Mutating a minibinder against a MoaD/ThiS family protein

The target was a MoaD/ThiS family protein from unclassified Euryarchaeota.

Target sequence: MLQADGSRDVQETRGMGDASGGSIEVYVPYPLRGLTNGIGTVEIRAADLGQAIAELNRRFPGLAYRILDDQGRLRRFVNAFVNDEPVSHLSPNDVPLRTGDVVTILPSVAGG

Starting binder sequence: MLTEEKLKEVMEEFGFDPYIVHIIFKQFREKGKSLRDAVNYVIEMVSEAPDEEKAEKAAKKLEELLQ

Predicted complex (target, then binder):
Amino acid sequence: MLQADGSRDVQETRGMGDASGGSIEVYVPYPLRGLTNGIGTVEIRAADLGQAIAELNRRFPGLAYRILDDQGRLRRFVNAFVNDEPVSHLSPNDVPLRTGDVVTILPSVAGG
Amino acid sequence: MLTEEKLKEVMEEFGFDPYIVHIIFKQFREKGKSLRDAVNYVIEMVSEAPDEEKAEKAAKKLEELLQ
């Protein structure tokens, strides 16, 4: 019997295109916790920040609208961090994530 | 009265996660903003928490730190 572990193959492992992603945590700021029923940290599997926000929105509808504009970029009044490093200047899809990463979403100082 | 340690104590007293104080202060410092500005930001965030009674009590206590 061939080992069908399927971890092979070009279709599932592609550096930047790795869709399987890692298991990460997303910290949801207090103003958004009405959409999560008060949950402050959500575990998500995602390969990048854009996927993390999409998965967060799938579980708690409405969160992506609060975090992203219609082009998939972080809204001006939203800051994002990966392990305390700011990533708000990057497109979410250009921010890779790995197992154990912590994403923190906070309202921007300028936005209120 | 207005210290980072005191702010964290108030956050914990009302069941809020004091970790956000660290991130907020770091960001405000990088932008050249004052500690008072950071505390006002925390007050606004706490005031919008879903548990309205908890939020009101915490915000009122935090505002006293600014007096």

All structures and binding outcomes here were computed predictions, not measurements.

1. The first round made K33Q in a binder loop and was predicted to leave binding about the same. Neither the starting design nor the mutant could be placed reliably on the target, so there were no contacts to compare. The starting design remained the running best.

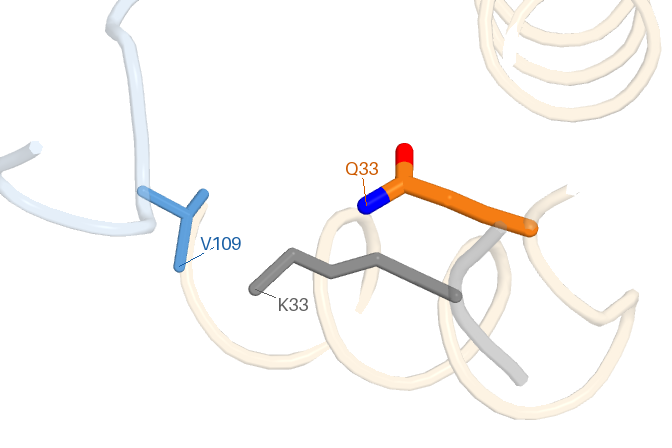
K33Q near target Val109, with the old side chain gray, the new one orange and target residues blue. These views use one predicted model apiece and draw its polar contacts as dashes; the text follows the consensus of the predictions, so the two can differ.

2. I23M, in the binder's second helix, was predicted to boost binding. A credible complex now emerged, with Met23 resting against target Phe81 and Asp84. The flexible methionine may have settled onto the aromatic ring more easily than branched isoleucine did in this background. The mutation was kept.

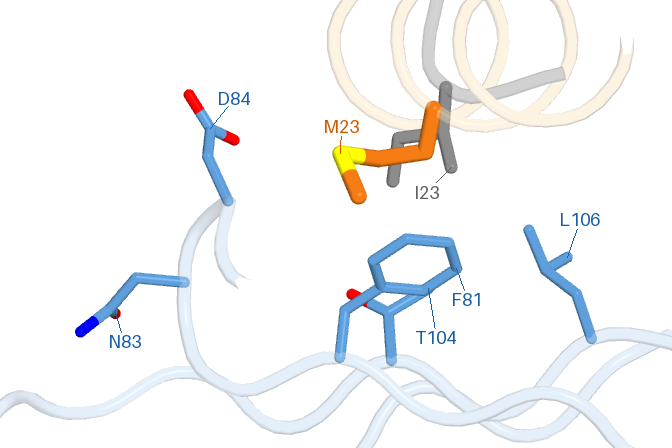
I23M with target Phe81, Asn83, Asp84, Thr104 and Leu106.

3. With E48Q in the third helix, the design was predicted to bind better. Glutamate and glutamine both lay against target Pro31, so the contacts did not explain the gain, although a neutral amide may be easier than a charge to place beside a nonpolar ring. Gln48 joined the running best.

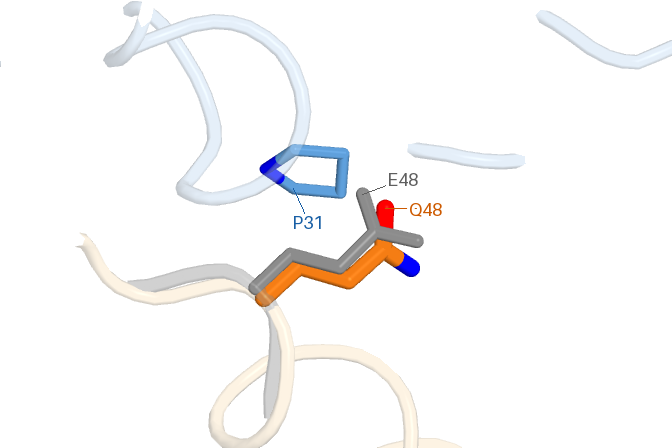
E48Q beside target Pro31.

4. The reversal M23I was predicted to be harmful. Where methionine had touched target Phe81 and Asp84, isoleucine left the complex without a dependable arrangement, echoing the second round. Met23 stayed.

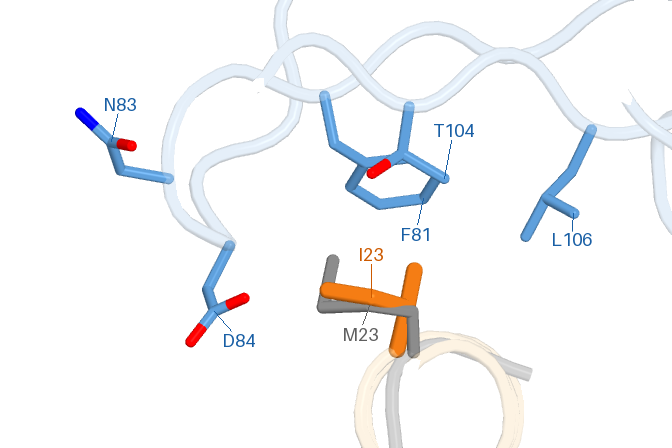
M23I with target Phe81, Asn83, Asp84, Thr104 and Leu106.

5. I20V shortened a side chain in the second helix and was predicted to diminish binding. Both residues leaned on target Tyr27, and binder Lys33 even gained a hydrogen bond to the backbone of target Ala110. The contacts offered no clear cause for the decline, and the mutation was set aside.

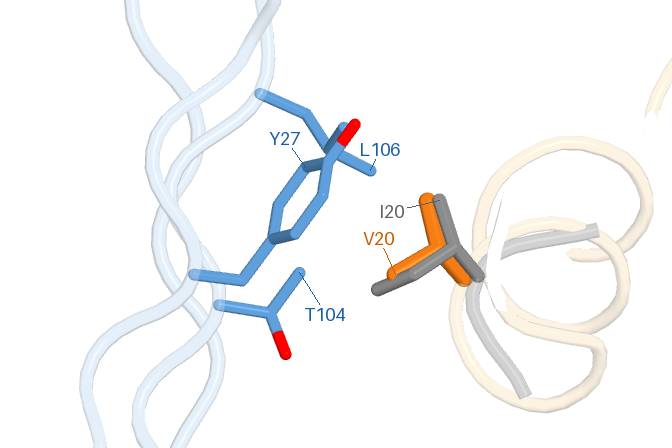
I20V with target Tyr27, Thr104 and Leu106.

6. K54F, in the fourth helix, was predicted to boost binding greatly. Lysine had made no lasting contact with the target, whereas phenylalanine lay against target Tyr30. Pairing aromatic rings buries a broad nonpolar surface, which probably accounted for the gain. Phe54 was carried forward.

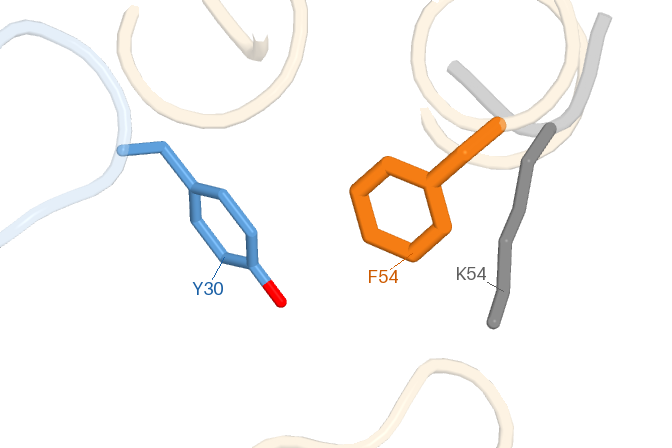
K54F beside target Tyr30.

7. The loop mutation F16L gave a design predicted to bind far worse. Leucine still reached target Tyr30, as phenylalanine had, and binder Lys26 picked up a contact with target Asp84. No lost partner explained the drop, but a flat ring may have fitted the tyrosine better than a smaller, branched group. Phe16 was retained.

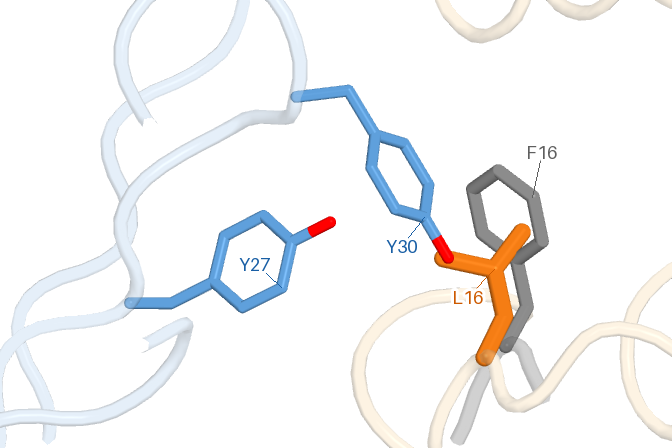
F16L with target Tyr27 and Tyr30.

8. This round combined F14W, F16H, I24M and Q27L, and was predicted to be very harmful. Beforehand, binder Phe14 had grazed target Tyr30, Phe16 had rested on it, and Ile24 had met target Leu106. Binder Gln27 had hydrogen-bonded to target Asn79 while lying against Phe81 and Val109. Afterward, no reliable complex was obtained. Leucine cannot make that hydrogen bond and histidine is more polar than phenylalanine, but no single mutation could be blamed. All were discarded.

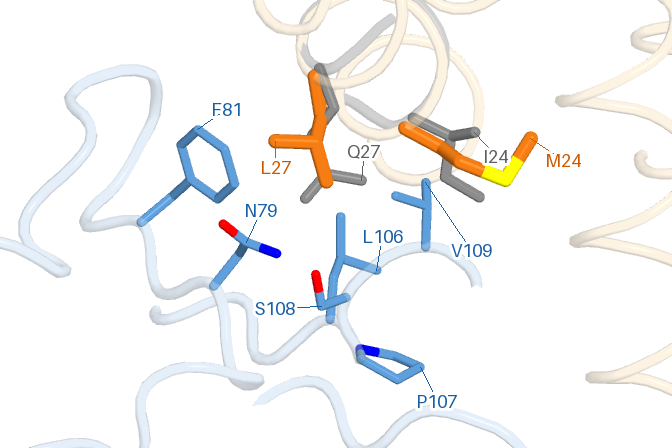
Q27L and I24M with target Asn79, Phe81, Leu106, Pro107, Ser108 and Val109.

9. For M45E, in the third helix, the prediction was worse binding. Methionine had nestled against target Tyr30, Pro31 and Pro107. Glutamate kept Tyr30 and Pro31 and hydrogen-bonded to the Tyr30 backbone, but lost Pro107. The new bond probably did not repay the cost of putting a charge among nonpolar rings, and Met45 stayed.

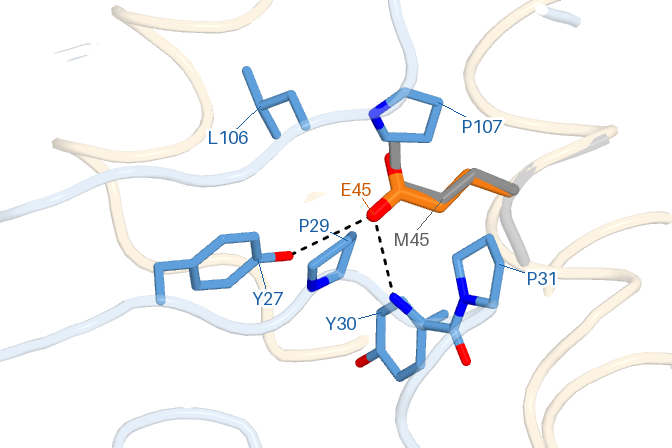
M45E with target Tyr27, Pro29, Tyr30, Pro31, Leu106 and Pro107.

10. F14L, in the first helix, and M23I were together predicted to be helpful. Leu14 only brushed target Tyr30, like the phenylalanine before it, and Ile23 kept methionine's contacts with target Phe81 and Asp84. Binder Tyr19 lost its hydrogen bond to Asp84 and came against target Asn83, while binder Lys26 met Asp84. M23I had fared badly alone, so its effect seemed to depend on the surrounding sequence, which now included Leu14 and Phe54. Both mutations were kept.

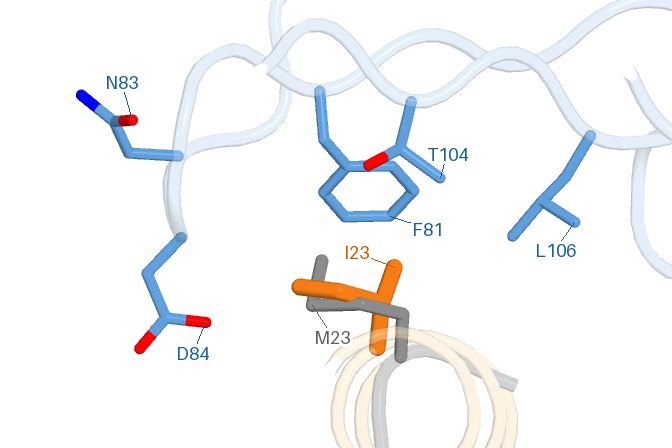
M23I with target Phe81, Asn83, Asp84, Thr104 and Leu106.

11. Pairing Y19V with F54Y was predicted to be harmless, with no clear gain. In the second helix, Val19 gave up tyrosine's contacts with target Asn83 and Val102, including a hydrogen bond to the Asn83 backbone. Tyr54 stayed against target Tyr30 and added a hydrogen bond to it. Binder Ile23 and Met45 reached target Thr104 and Leu106, respectively, while binder Lys26 stopped resting on target Asp84. Gains and losses may have canceled, and the running best was unchanged.

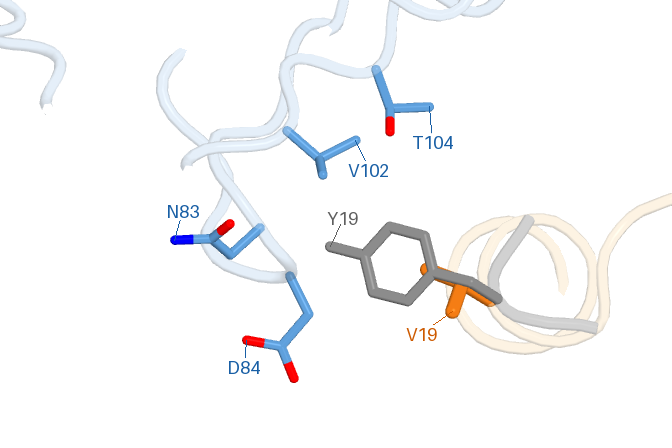
Y19V with target Asn83, Asp84, Val102 and Thr104.

12. A design carrying D17P, I20V, H22R and F28V was predicted to bind better. In the binder's loop, Pro17 settled on target Tyr27, where aspartate had found no steady partner, and Val20 kept isoleucine's contact with the same ring. In the second helix, Arg22 turned histidine's hydrogen bond with target Asp84 into a salt bridge, while Val28 only skimmed target Val109, on which phenylalanine had rested.

Elsewhere, binder Ile23 gained target Thr104 and binder Met45 gained target Leu106, while binder Tyr19 left target Asn83 and binder Lys26 lost its packing against Asp84. Proline suits an aromatic face and arginine suits a carboxylate, but the round did not separate their contributions. The whole set was adopted, including I20V, which had been unfavorable alone.

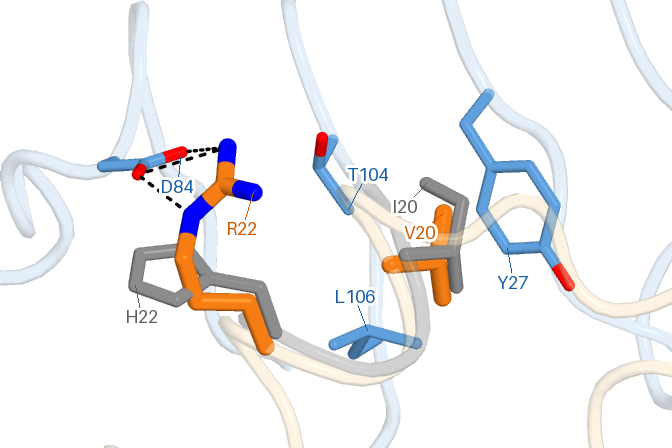
I20V and H22R with target Tyr27, Asp84, Thr104 and Leu106.

13. I23K was predicted to make little difference to binding. Like isoleucine, lysine lay against target Phe81 and Thr104, and it added a salt bridge to Asp84 and a hydrogen bond to the Asn83 backbone. Binder Lys26 gained target Phe81 and Pro86, and binder Gln27 bonded to the target Pro107 backbone. However, binder Arg22 lost its salt bridge to Asp84, and Lys26 lost its bond to that residue's backbone. The target aspartate seemed merely to have changed partners, and Ile23 remained.

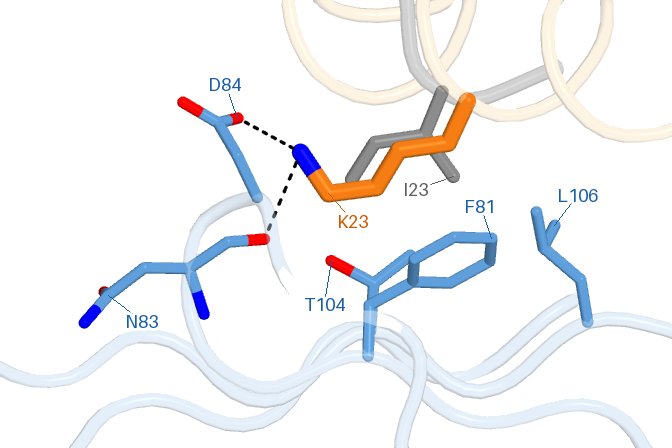
I23K with target Phe81, Asn83, Asp84, Thr104 and Leu106.

14. Together, K31R in the second helix and Y41W in the third were predicted to diminish binding. Arg31 touched target Val109 as lysine had. Trp41 lay against target Ser108 and Val109 but lost tyrosine's packing on Pro107 and its hydrogen bond to that backbone. Binder Ile24, Lys26 and Gln27 also lost contacts with target Leu106, Asp84 and Val109, respectively. The bulkier ring, lacking a hydroxyl, may have unsettled this region, though it was not tested alone. Neither mutation was kept.

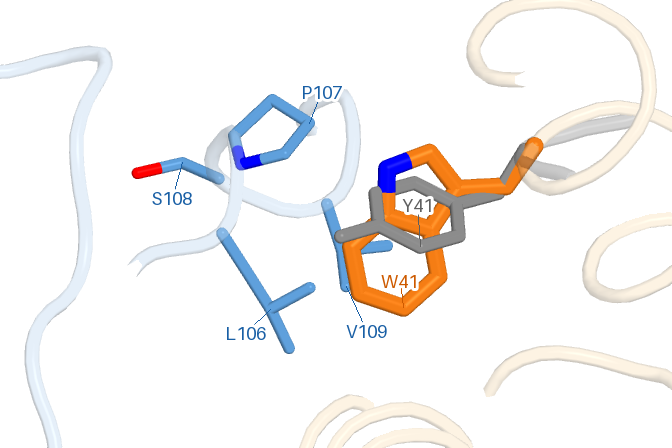
Y41W with target Leu106, Pro107, Ser108 and Val109.

15. F54S was predicted to be severely harmful. Phenylalanine had covered target Tyr30, and with serine the binder no longer had a trustworthy placement. A small polar group offers little surface to a ring, so this supported the inference that position 54 favored an aromatic side chain. Phe54 stayed.

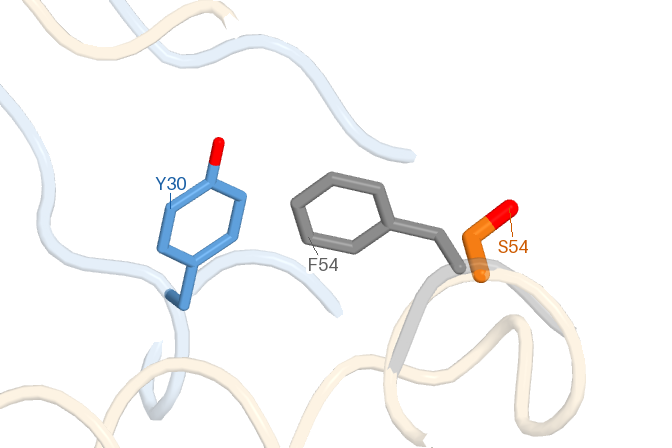
F54S beside target Tyr30, with the variant laid onto the earlier design's pose.

16. The M45K mutant was predicted to bind much worse. Lysine held on to target Pro31 and Pro107 but lost methionine's contacts with Tyr30 and Leu106. Binder Tyr41 also stopped resting on Pro107, and binder Lys33 lost target Val109 and its bond to the Ala110 backbone. Since both charges had now fared badly at position 45, the site appeared to need a nonpolar side chain. Met45 was retained.

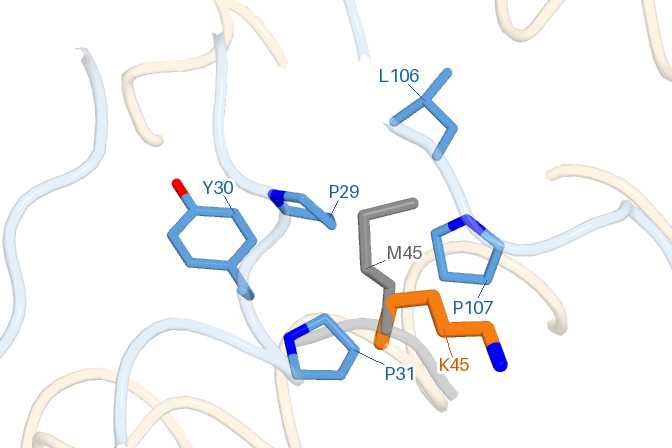
M45K with target Pro29, Tyr30, Pro31, Leu106 and Pro107.

17. Reverting with R22H was predicted to leave binding essentially unchanged. Arginine's salt bridge to target Asp84 gave way to a glancing histidine contact. This suggested that the bridge added little, and that H22R had not driven the gain in round 12. The running best kept Arg22.

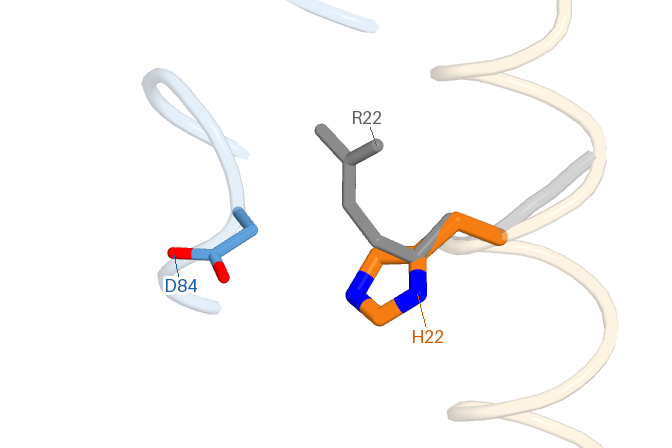
R22H beside target Asp84.

18. The loop mutation K33I was predicted to be neutral for binding. Isoleucine preserved the contact with target Val109 but lacked lysine's hydrogen bonds to the Ala110 and Gly111 backbones. Binder Lys26 lost its bond to the target Asp84 backbone, and binder Lys31 left Val109. Hydrogen bonds to the target's probably flexible tail may have been worth little. Lys33 remained.

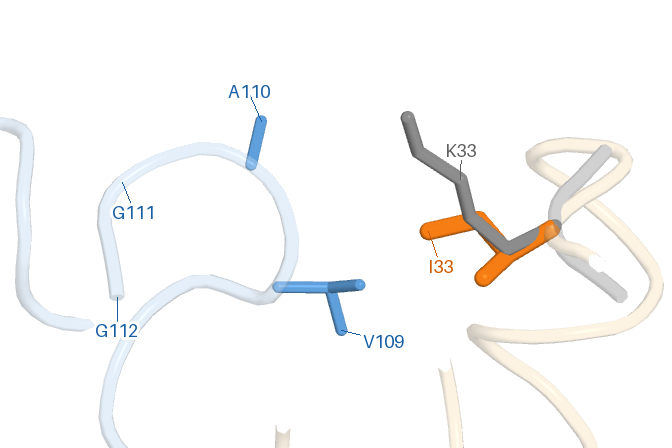
K33I with target Val109, Ala110, Gly111 and Gly112.

The best design overall came from round 12. It had a confidently modelled interface and was predicted to bind far better than the start. It carried F14L, D17P, I20V, H22R, F28V, E48Q and K54F, with position 23 back at isoleucine.

Final binder sequence: MLTEEKLKEVMEELGFPPYVVRIIFKQVREKGKSLRDAVNYVIEMVSQAPDEEFAEKAAKKLEELLQ

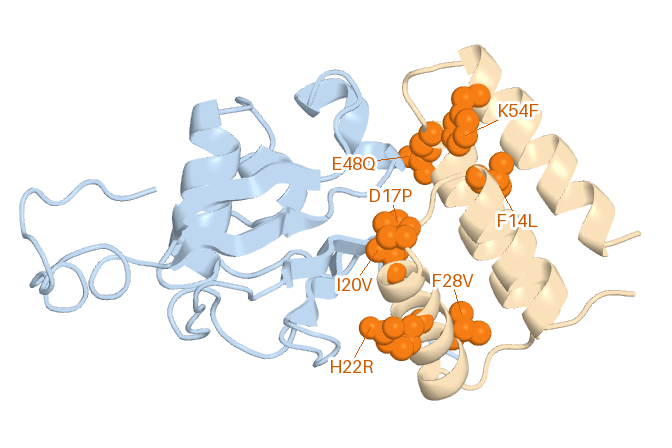
The whole final complex, with the target pale blue, the binder pale orange and side chains that differ from the start as orange spheres.

The predictions most clearly favored nonpolar cover around target Tyr30: aromatic rings at binder positions 16 and 54, and methionine at 45, spanning target Tyr30, Pro31, Leu106 and Pro107. Beside Pro31, they preferred neutral glutamine to glutamate at binder position 48.

The favored design also set binder Pro17 and Val20 on target Tyr27 and binder Ile24 on target Leu106. Binder Gln27 hydrogen-bonded to target Asn79, and binder Tyr41 to the target Pro107 backbone, although support for these residues came only from combined mutations. Binder position 23 suited a side chain with enough hydrocarbon to lie on target Phe81, the preferred one depending on the background. Polar contacts from binder positions 22 and 33 appeared dispensable.

The changes predicted to be most worth avoiding were a charge at binder position 45 and the loss of the aromatic ring at 16 or 54.